# Editing a nanobody against a LysR family regulator

The target is a LysR family transcriptional regulator from Streptomycetaceae, or possibly one domain of it. The site is mostly helical, with adjoining loops, and mixes leucines and small residues with polar and charged side chains.

Target sequence: MQKVSRTKNCLSRLRHLLQLPGHRNLSAAAASLDVKPGTLSHQLRCLETTVKFTLITHTNPLTSTSAGARFLAEAQLLIGLLDEMEPFTGPVPTTPPLDK

The binder is a nanobody of 125 residues, with binding loops called CDR1, CDR2 and CDR3.

Starting sequence: EVQLVESGGGLVQPGGSLRLSCAASGFNIIYFPIAWFRQAPGKEREGVSGINLVLVETYYADSVKGRFTISSDNAKNTVYLQMNSLRPEDTAVYYCARARGGLGDLLNPANYAYWGKGTLVTVSS

Structure prediction before any mutation:
């Protein structure tokens, strides 16, 4: 339970991070993502604390820091590949479930 | 299944404009760089323009800078190429492609894993 919950929160935070550059500010990004601004600010701070460097420059529009650009590019690839591992985002296949 | 479907090609006179669309399915265009390539008869495929939505970066071949504009509509999972001031040398089949990852030369076709079938653009009197 806790392990799955922590994994989901980490990926959710990375998905939000990847969509921050280009927005006017963090409040606009939060509105676009349908998340409270305080929640998004907290998620960004937690990620930056974990990696021990700043990822996002709070300019208008938001941009990545130089160190953050590499992290964002690698996170972009990670999330993109994870989304491809779920080829059954549509209807359930006709074959029986694996856990039979 | 990853699919890229180009549209918007056609016949246009020199100096005219076209807008190409690349409708993506099976993946989210935010998570992979997307680029336009073109291939004229008897020539090698060449990079035209690319976009990385996470880094908010756009790239253009020197031959099209100032005339072509790449953009996206993320809600429609679609990338566009606005082509203005078209010339006969722009005549080619235009392909939309998805990169393997976000690093490397975004106009190098070797960095692209998935390709559309292409749309023909003809610029002629």
């Amino acid at each position: 339970m806790q392990k799955v919950s922590r994994t989901k929160n980490c990926l959710s935070r990375l998905r939000h991070l990847l969509q921050l550059p280009g927005h006017r500010n963090l409040s606009a990004a939060a509105a676009s993502l349908d998340v409270k601004p305080g929640t998004l600010s907290h998620q960004l701070r937690c990620l930056e604390t974990t990696v021990k460097f700043t990822l996002i420059t709070h300019t208008n529009p938001l941009t990545s820091t130089s160190a953050g650009a590499r992290f964002l590019a690698e996170a972009q690839l990670l999330i993109g590949l994870l989304d491809e591992m779920e080829p059954f985002t549509g209807p359930v296949p006709t074959t029986p479930p694996l856990d039979k | 299944e990853v699919q890229l479907v180009e549209s918007g090609g056609g016949l246009v006179q020199p100096g005219g404009s076209l807008r190409l669309s690349c409708a993506a399915s099976g993946f989210n265009i935010i998570y992979f760089p997307i680029a336009w390539f073109r291939q004229a008869p008897g020539k090698e495929r060449e990079g035209v323009s690319g976009i990385n939505l996470v880094l908010v970066e756009t790239y253009y071949a020197d031959s099209v800078k100032g005339r072509f504009t790449i953009s996206s509509d993320n809600a429609k999972n679609t990338v566009y190429l606005q082509m203005n001031s078209l010339r006969p040398e722009d005549t080619a089949v235009y392909y939309c492609a998805r990169a393997r990852g976000g690093l490397g030369d975004l106009l190098n076709p070797a960095n692209y894993a998935y390709w559309g079938k292409g749309t023909l653009v003809t610029v002629s009197s």

All structures and binding outcomes here are computed predictions, and none has been measured. Numbering runs sequentially along each chain, without an antibody scheme, and residues belong to the nanobody unless marked as the target's. Each variant is built on, and compared with, the best design so far: the incumbent.

## p.Val56Leu/p.Pro109Glu/p.Tyr114Arg

The p.Val56Leu/p.Pro109Glu/p.Tyr114Arg variant is expected to bind more tightly than the starting design. In CDR2, Val56 rests on the target's Pro21, and the longer leucine also reaches target Gly22. In CDR3, Tyr114 only grazes the target's Glu84, whereas the positively charged arginine forms a salt bridge with it. Position 109 has no lasting contact either way.

The wider packing or the charge pair could explain the gain. All three edits are carried forward.

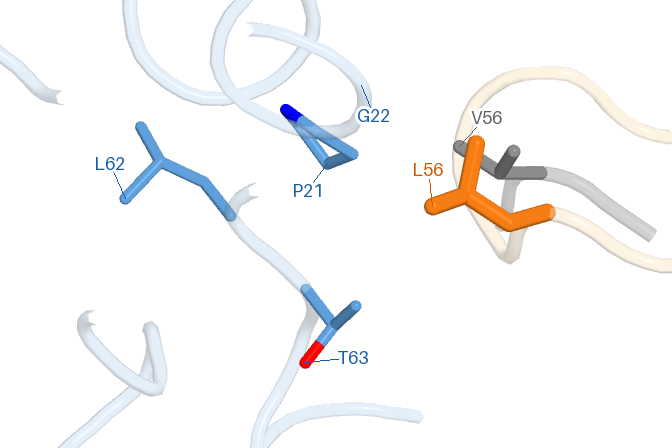
The p.Val56Leu edit near target Pro21 and Gly22, with the old side chain in gray, the new one in orange and target residues in blue. The close-ups each come from a single predicted structure, whose polar contacts are dashed; the text goes by what most predictions agree on, which may be fewer bonds.

## p.Ile30Val

With p.Ile30Val in place, predicted binding is about the same as the incumbent's. Both residues lie against the target's Gln19 and hydrogen-bond to its Gln76 through the backbone, so isoleucine's extra carbon seems dispensable. Nearby, Phe32 picks up target Asp83 without evident benefit. The incumbent stays.

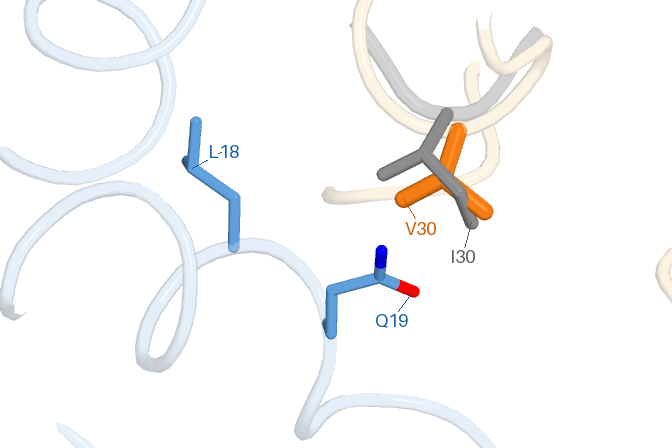
The p.Ile30Val edit beside target Leu18 and Gln19.

## p.Tyr31Ala

Next comes p.Tyr31Ala, which is modelled as a far looser binder than the incumbent. Tyr31 in CDR1 lies on the target's Leu18 and Ile79, and with alanine the nanobody has no reliable placement. A methyl group probably cannot cover the hydrophobic patch that the ring spans. The edit is dropped.

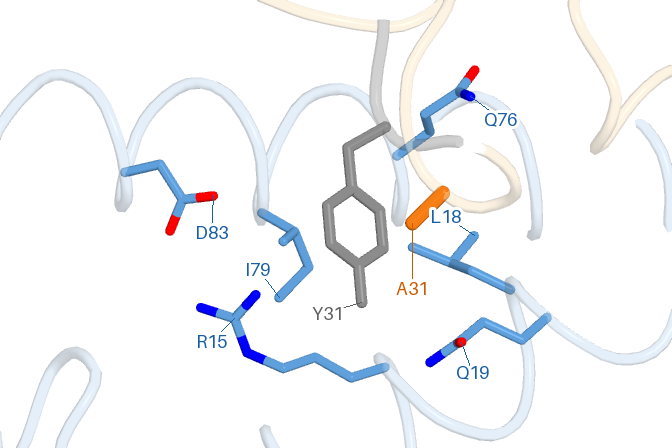
The p.Tyr31Ala edit among target Leu18, Gln19 and Ile79.

## p.Val54Phe/p.Leu103Gly

If p.Val54Phe/p.Leu103Gly is made, binding is predicted to be much poorer. Val54 nestles among the target's Leu18, Leu72 and Gln76, while Leu103 covers its Ala73. The variant finds no convincing bound position and is discarded. A ring may crowd valine's niche, and glycine removes a packing side chain, so either could be responsible.

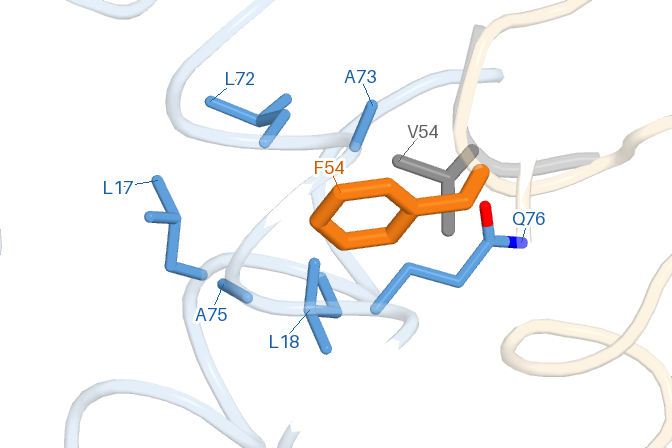
The p.Val54Phe edit, overlaid on the incumbent's pose, with target Leu18, Leu72 and Gln76.

## p.Tyr31Phe/p.Gly102Ile/p.Arg114Gln

Compared with the incumbent, p.Tyr31Phe/p.Gly102Ile/p.Arg114Gln is predicted to reduce affinity sharply, leaving the complex ill defined. Phenylalanine retains the ring that meets the target's Leu18 and Ile79 but lacks the hydroxyl. Isoleucine adds bulk where Gly102 skims target Ala73 and Leu77, and neutral glutamine cannot keep Arg114's salt bridge to target Glu84. Crowding and lost charge are plausible causes, though neither is isolated. The incumbent stands.

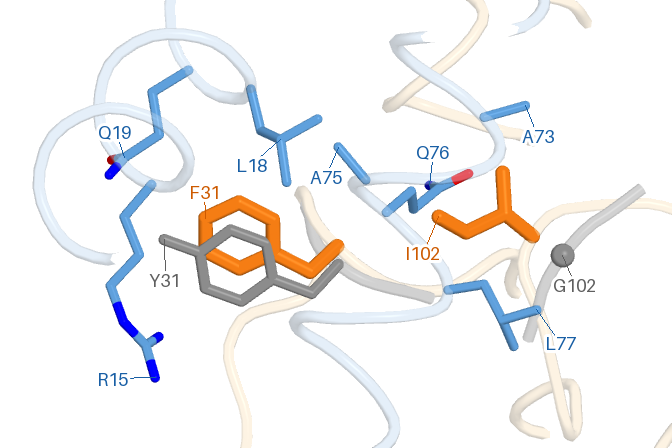
The p.Tyr31Phe/p.Gly102Ile edits, overlaid on the incumbent's pose, with target Leu18, Gln19, Ala73 and Leu77.

## p.Phe32Leu/p.Val54Ala

According to the prediction, p.Phe32Leu/p.Val54Ala likely diminishes binding greatly. Phe32 lies over the target's Gly80, where the absence of a side chain lets a flat ring approach the helix. Leucine loses that flat face, while alanine offers target Leu18 and Leu72 less surface than Val54 does. No dependable complex emerges, perhaps because of the resulting gaps, and neither edit is kept.

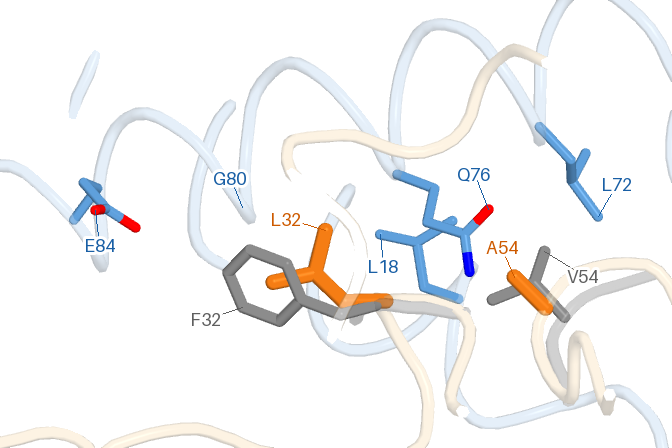
The p.Phe32Leu/p.Val54Ala edits with target Leu18, Leu72 and Gly80.

## p.Pro33Lys/p.Leu53Glu/p.Arg100Gln

The p.Pro33Lys/p.Leu53Glu/p.Arg100Gln variant is expected to bind less tightly than the incumbent. Pro33 brushes the target's Gln76, and lysine makes no persistent contact. Positions 53 and 100 remain at the fringes of target Pro21 and Leu77, respectively. These contacts explain little, although loop shape or charge might matter. The edits are set aside.

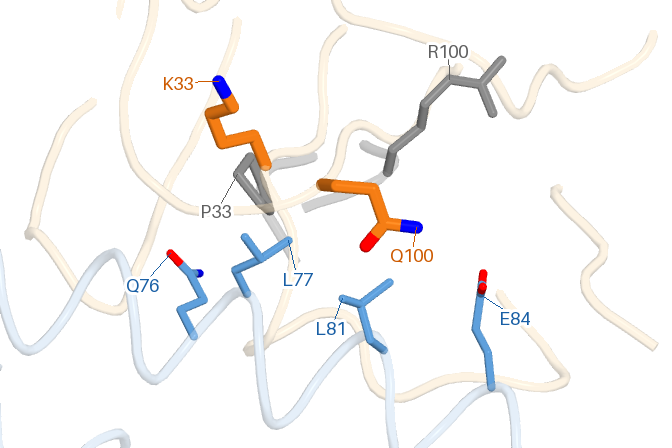
The p.Pro33Lys/p.Arg100Gln edits near target Gln76, Leu77 and Glu84.

## p.Phe32Met/p.Val54Ile

With p.Phe32Met/p.Val54Ile in place, computed binding is far weaker than the incumbent's, and the nanobody's position is uncertain. A flexible chain replaces the ring over the target's Gly80, and an extra carbon enters the space by its Leu18, Leu72 and Gln76. Both replacements are hydrophobic, which suggests that shape matters at one or both positions. Neither is retained.

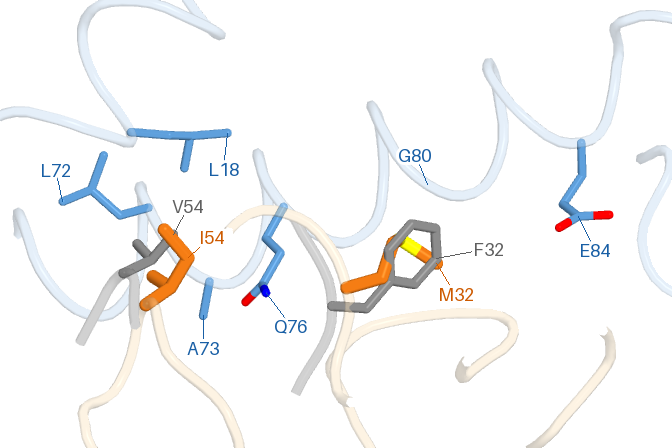
The p.Phe32Met/p.Val54Ile edits with target Leu18, Leu72, Gln76 and Gly80.

## p.Leu53Phe

Here the edit is p.Leu53Phe, and the result is a looser predicted binder than the incumbent. Leucine and phenylalanine alike make only glancing contact with the target's Pro21, so the contacts do not account for the loss. Leu53 stays.

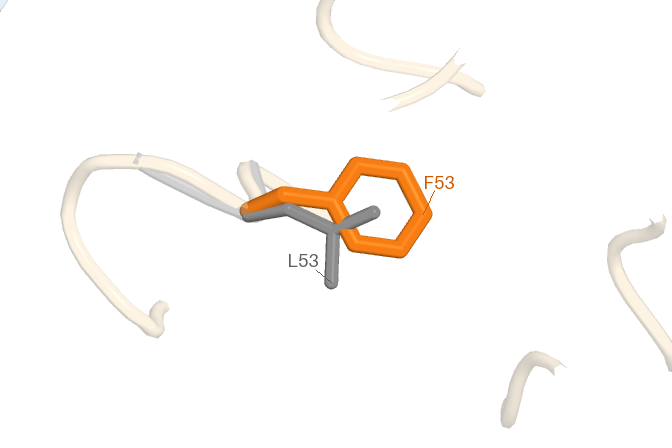
The p.Leu53Phe edit, with no target residue close enough to draw.

## p.Leu53Phe/p.Val54Thr/p.Leu103Ala

If p.Leu53Phe/p.Val54Thr/p.Leu103Ala is made, binding is expected to be much poorer, with no settled arrangement on the target. Threonine resembles valine in shape but would bring a hydroxyl against the target's Leu18 and Leu72. Alanine shortens the side chain covering target Ala73. Either may compound the cost already seen for p.Leu53Phe, and the incumbent is unchanged.

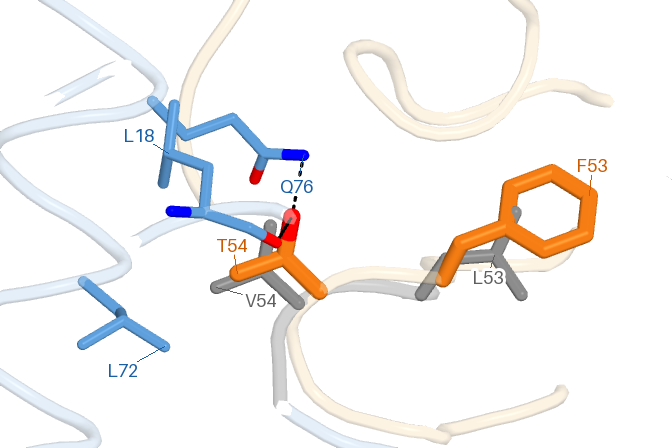
The p.Leu53Phe/p.Val54Thr edits with target Leu18, Leu72 and Gln76.

## p.Arg98Glu/p.Arg114Tyr

Relative to the incumbent, p.Arg98Glu/p.Arg114Tyr is predicted to reduce affinity severely. Both arginines form salt bridges with the target's Glu84, and without them no credible complex appears. Tyr114 merely restores the starting residue, so suspicion falls more on Glu98, which would set acid against acid, though it is not tested alone. Both arginines remain.

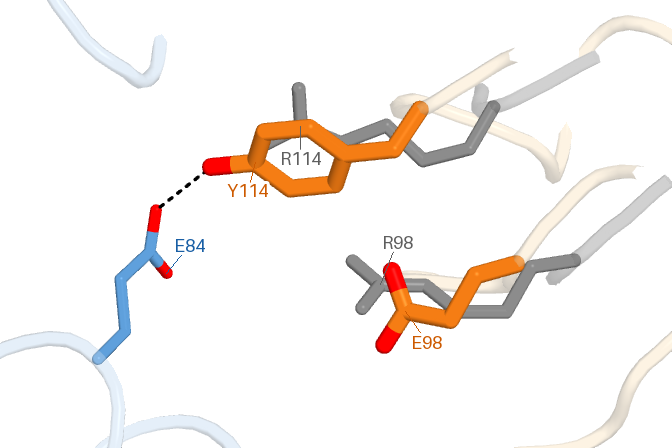
The p.Arg98Glu/p.Arg114Tyr edits around target Glu84.

## p.Gly101Leu/p.Leu103Arg

As modelled, p.Gly101Leu/p.Leu103Arg likely enhances binding. Where Leu103 rests on the target's Ala73, arginine lies along its Leu77 and forms a salt bridge with its Glu74. Arginine suits such mixed surfaces because it has a hydrocarbon stem and a charged tip.

Position 101 hardly meets target Leu77 before or after. The contacts therefore point toward Arg103 without proving its role, and both edits enter the incumbent.

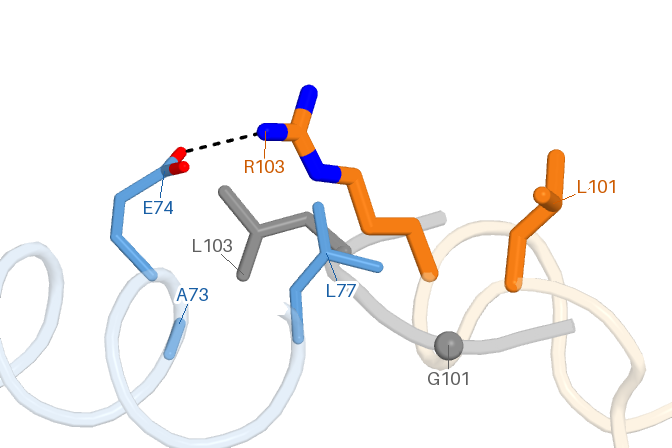
The p.Gly101Leu/p.Leu103Arg edits beside target Ala73, Glu74 and Leu77.

## p.Asn52Arg/p.Leu56Met

The p.Asn52Arg/p.Leu56Met variant is expected to bind far less tightly than the incumbent. Asn52 hydrogen-bonds to the target's Gln76, a spacing that the much longer arginine may not match. Methionine may also fit target Pro21 and Gly22 less well than leucine. The variant cannot be placed reliably and is dropped.

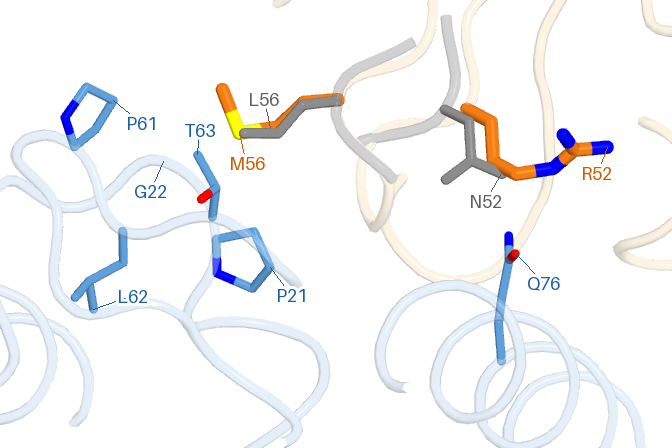
The p.Asn52Arg/p.Leu56Met edits with target Pro21, Gly22 and Gln76.

## p.Leu53Phe/p.Leu55Phe/p.Arg98Gln

With p.Leu53Phe/p.Leu55Phe/p.Arg98Gln in place, predicted binding is much weaker, and no clear binding mode remains. The set repeats the unfavorable edit at position 53, enlarges the side chain on the target's Ala69 and Ala73, and removes Arg98's salt bridge to target Glu84. Their shares of the loss cannot be separated here. The incumbent holds.

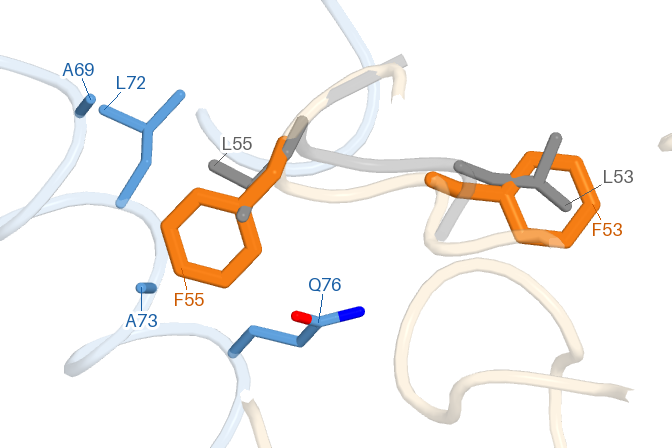
The p.Leu53Phe/p.Leu55Phe edits, overlaid on the incumbent's pose, with target Ala69, Leu72 and Ala73.

## p.Tyr31Phe/p.Leu101Pro

The next variant, p.Tyr31Phe/p.Leu101Pro, is computed to be a tighter binder than the incumbent. Phe31 gives up tyrosine's hydrogen bond to the target's Gln19, but packs against that residue and target Arg15 while keeping target Leu18 and Ile79. Leu101 only skims target Leu77, whereas proline settles onto target Gly80, Leu81 and Glu84 and may also stiffen CDR3.

Elsewhere, Phe32 gains target Asp83, and Arg114 loses its salt bridge. Both edits are kept, and either may drive the gain. The earlier loss involving p.Tyr31Phe now seems more likely to reflect its companion edits.

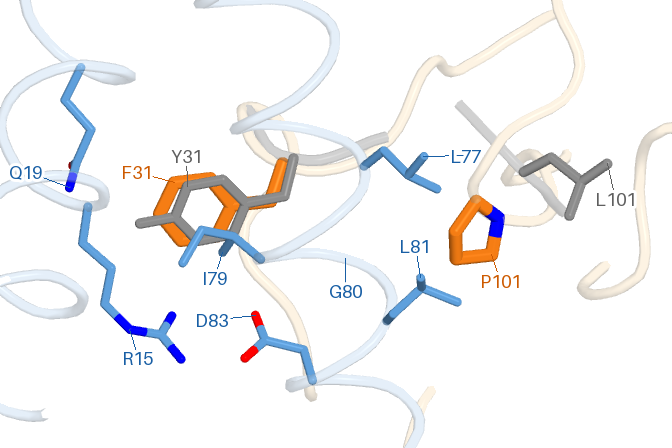
The p.Tyr31Phe/p.Leu101Pro edits with target Arg15, Gln19, Ile79, Gly80 and Leu81.

## p.Asn52Ser/p.Leu55Asp

If p.Asn52Ser/p.Leu55Asp is made, binding is predicted to be far poorer. Serine may be too short to keep Asn52's hydrogen bond to the target's Gln76. Aspartate would put a charge where Leu55 meets target Ala73, and burying an unpaired charge is usually costly. The variant yields no trustworthy complex and is not kept.

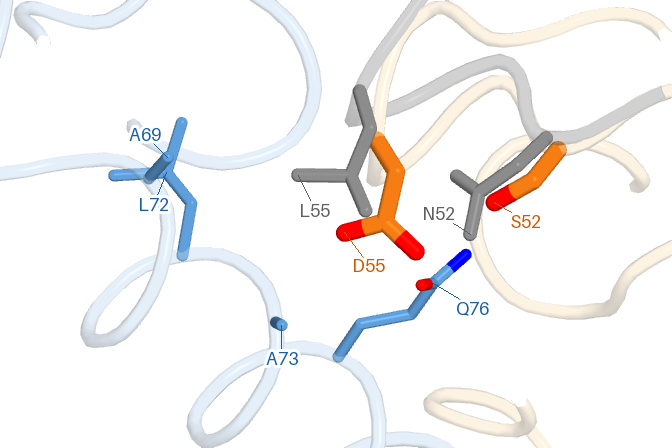
The p.Asn52Ser/p.Leu55Asp edits, overlaid on the incumbent's pose, with target Ala69, Ala73 and Gln76.

## p.Ile30Leu/p.Phe32Leu/p.Arg114Lys

Against the incumbent, p.Ile30Leu/p.Phe32Leu/p.Arg114Lys is predicted to reduce affinity greatly, leaving the bound position unresolved. Ile30 touches the target's Gln19 and bonds through its backbone to target Gln76, while Arg114 now scarcely reaches target Glu84. Phe32 spans target Gly80, Asp83 and Glu84, so losing its ring is a likely but unproven cause. The incumbent stays.

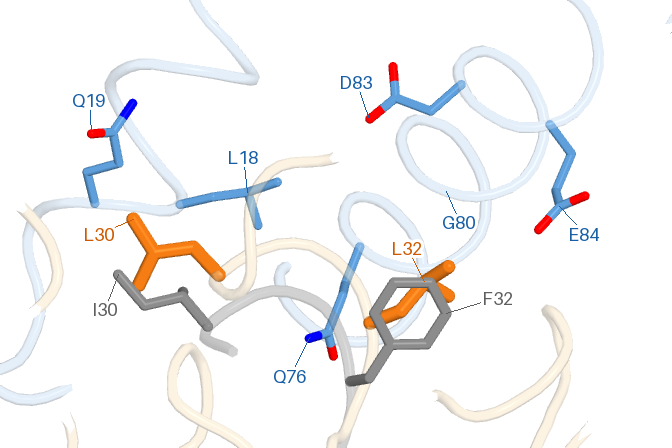
The p.Ile30Leu/p.Phe32Leu edits with target Gln19, Gly80, Asp83 and Glu84.

## p.Leu55Phe

Going by the prediction, p.Leu55Phe likely enhances binding. Leu55 rests on the target's Ala73, while phenylalanine spreads across its Ala69, Leu72 and Ala73. The small alanines probably leave a shallow hydrophobic shelf that a ring covers better. The backbone hydrogen bond to target Gln76 also shifts from Ile30 to Phe31.

This edit stands alone, so it earns the credit and is kept. Its earlier appearance in a much weaker predicted binder suggests that companion edits or a different background can hide a useful change.

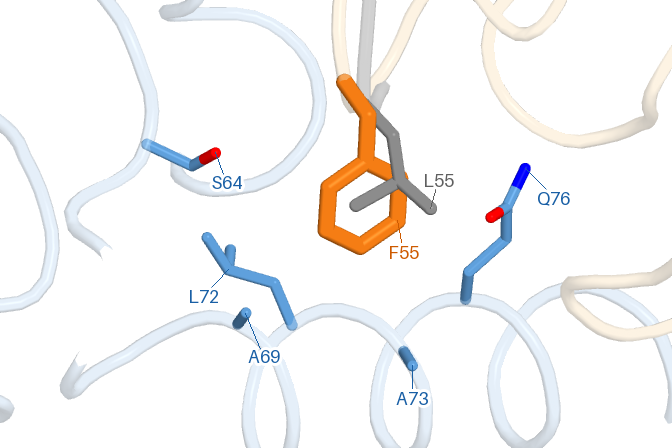
The p.Leu55Phe edit beside target Ala69, Leu72 and Ala73.

## The final design

The best design overall carries p.Tyr31Phe/p.Leu55Phe/p.Val56Leu/p.Gly101Pro/p.Leu103Arg/p.Pro109Glu/p.Tyr114Arg. It is predicted to bind far better than the start, through a confidently modelled interface.

Final sequence: EVQLVESGGGLVQPGGSLRLSCAASGFNIIFFPIAWFRQAPGKEREGVSGINLVFLETYYADSVKGRFTISSDNAKNTVYLQMNSLRPEDTAVYYCARARPGRGDLLNEANYARWGKGTLVTVSS

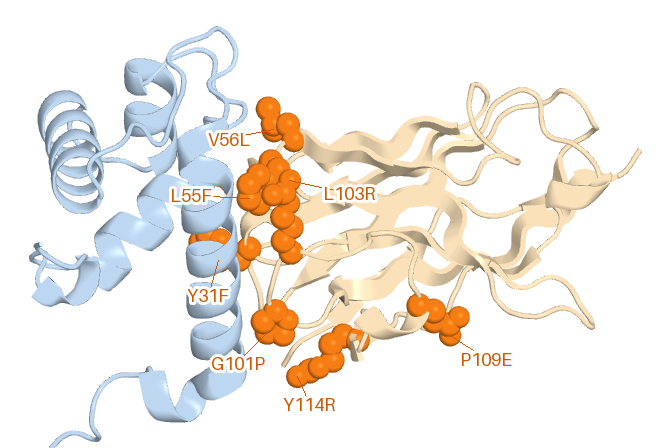
The final complex, with the target in pale blue, the nanobody in pale orange and side chains that differ from the start as orange spheres.

## What this target wants from a binder

The predictions favor aromatic rings against the target's helices: Phe31 over target Leu18 and Ile79, Phe32 over target Gly80, and Phe55 across target Ala69, Leu72 and Ala73. They also favor a compact hydrophobic Val54 by target Leu18, Leu56 on the loop at target Pro21, and Pro101 by target Leu81. Among these, only positions 31 and 55 have support from single edits.

The favored polar partners are Asn52 and the CDR1 backbone for target Gln76, and a positive Arg98 for target Glu84. Arg103 and Arg114 arrive with predicted gains, but their salt bridges are absent from the final complex, where Arg103 rests on target Ala73. Those charge pairs appear optional.

The predictions argue directly against alanine at position 31 and phenylalanine at 53. More tentatively, since these edits come in groups, they discourage removing the ring at 32, replacing Asn52, changing the size or polarity of Val54, placing an acid at 55, removing the positive charge at 98, enlarging Gly102 or shrinking residue 103.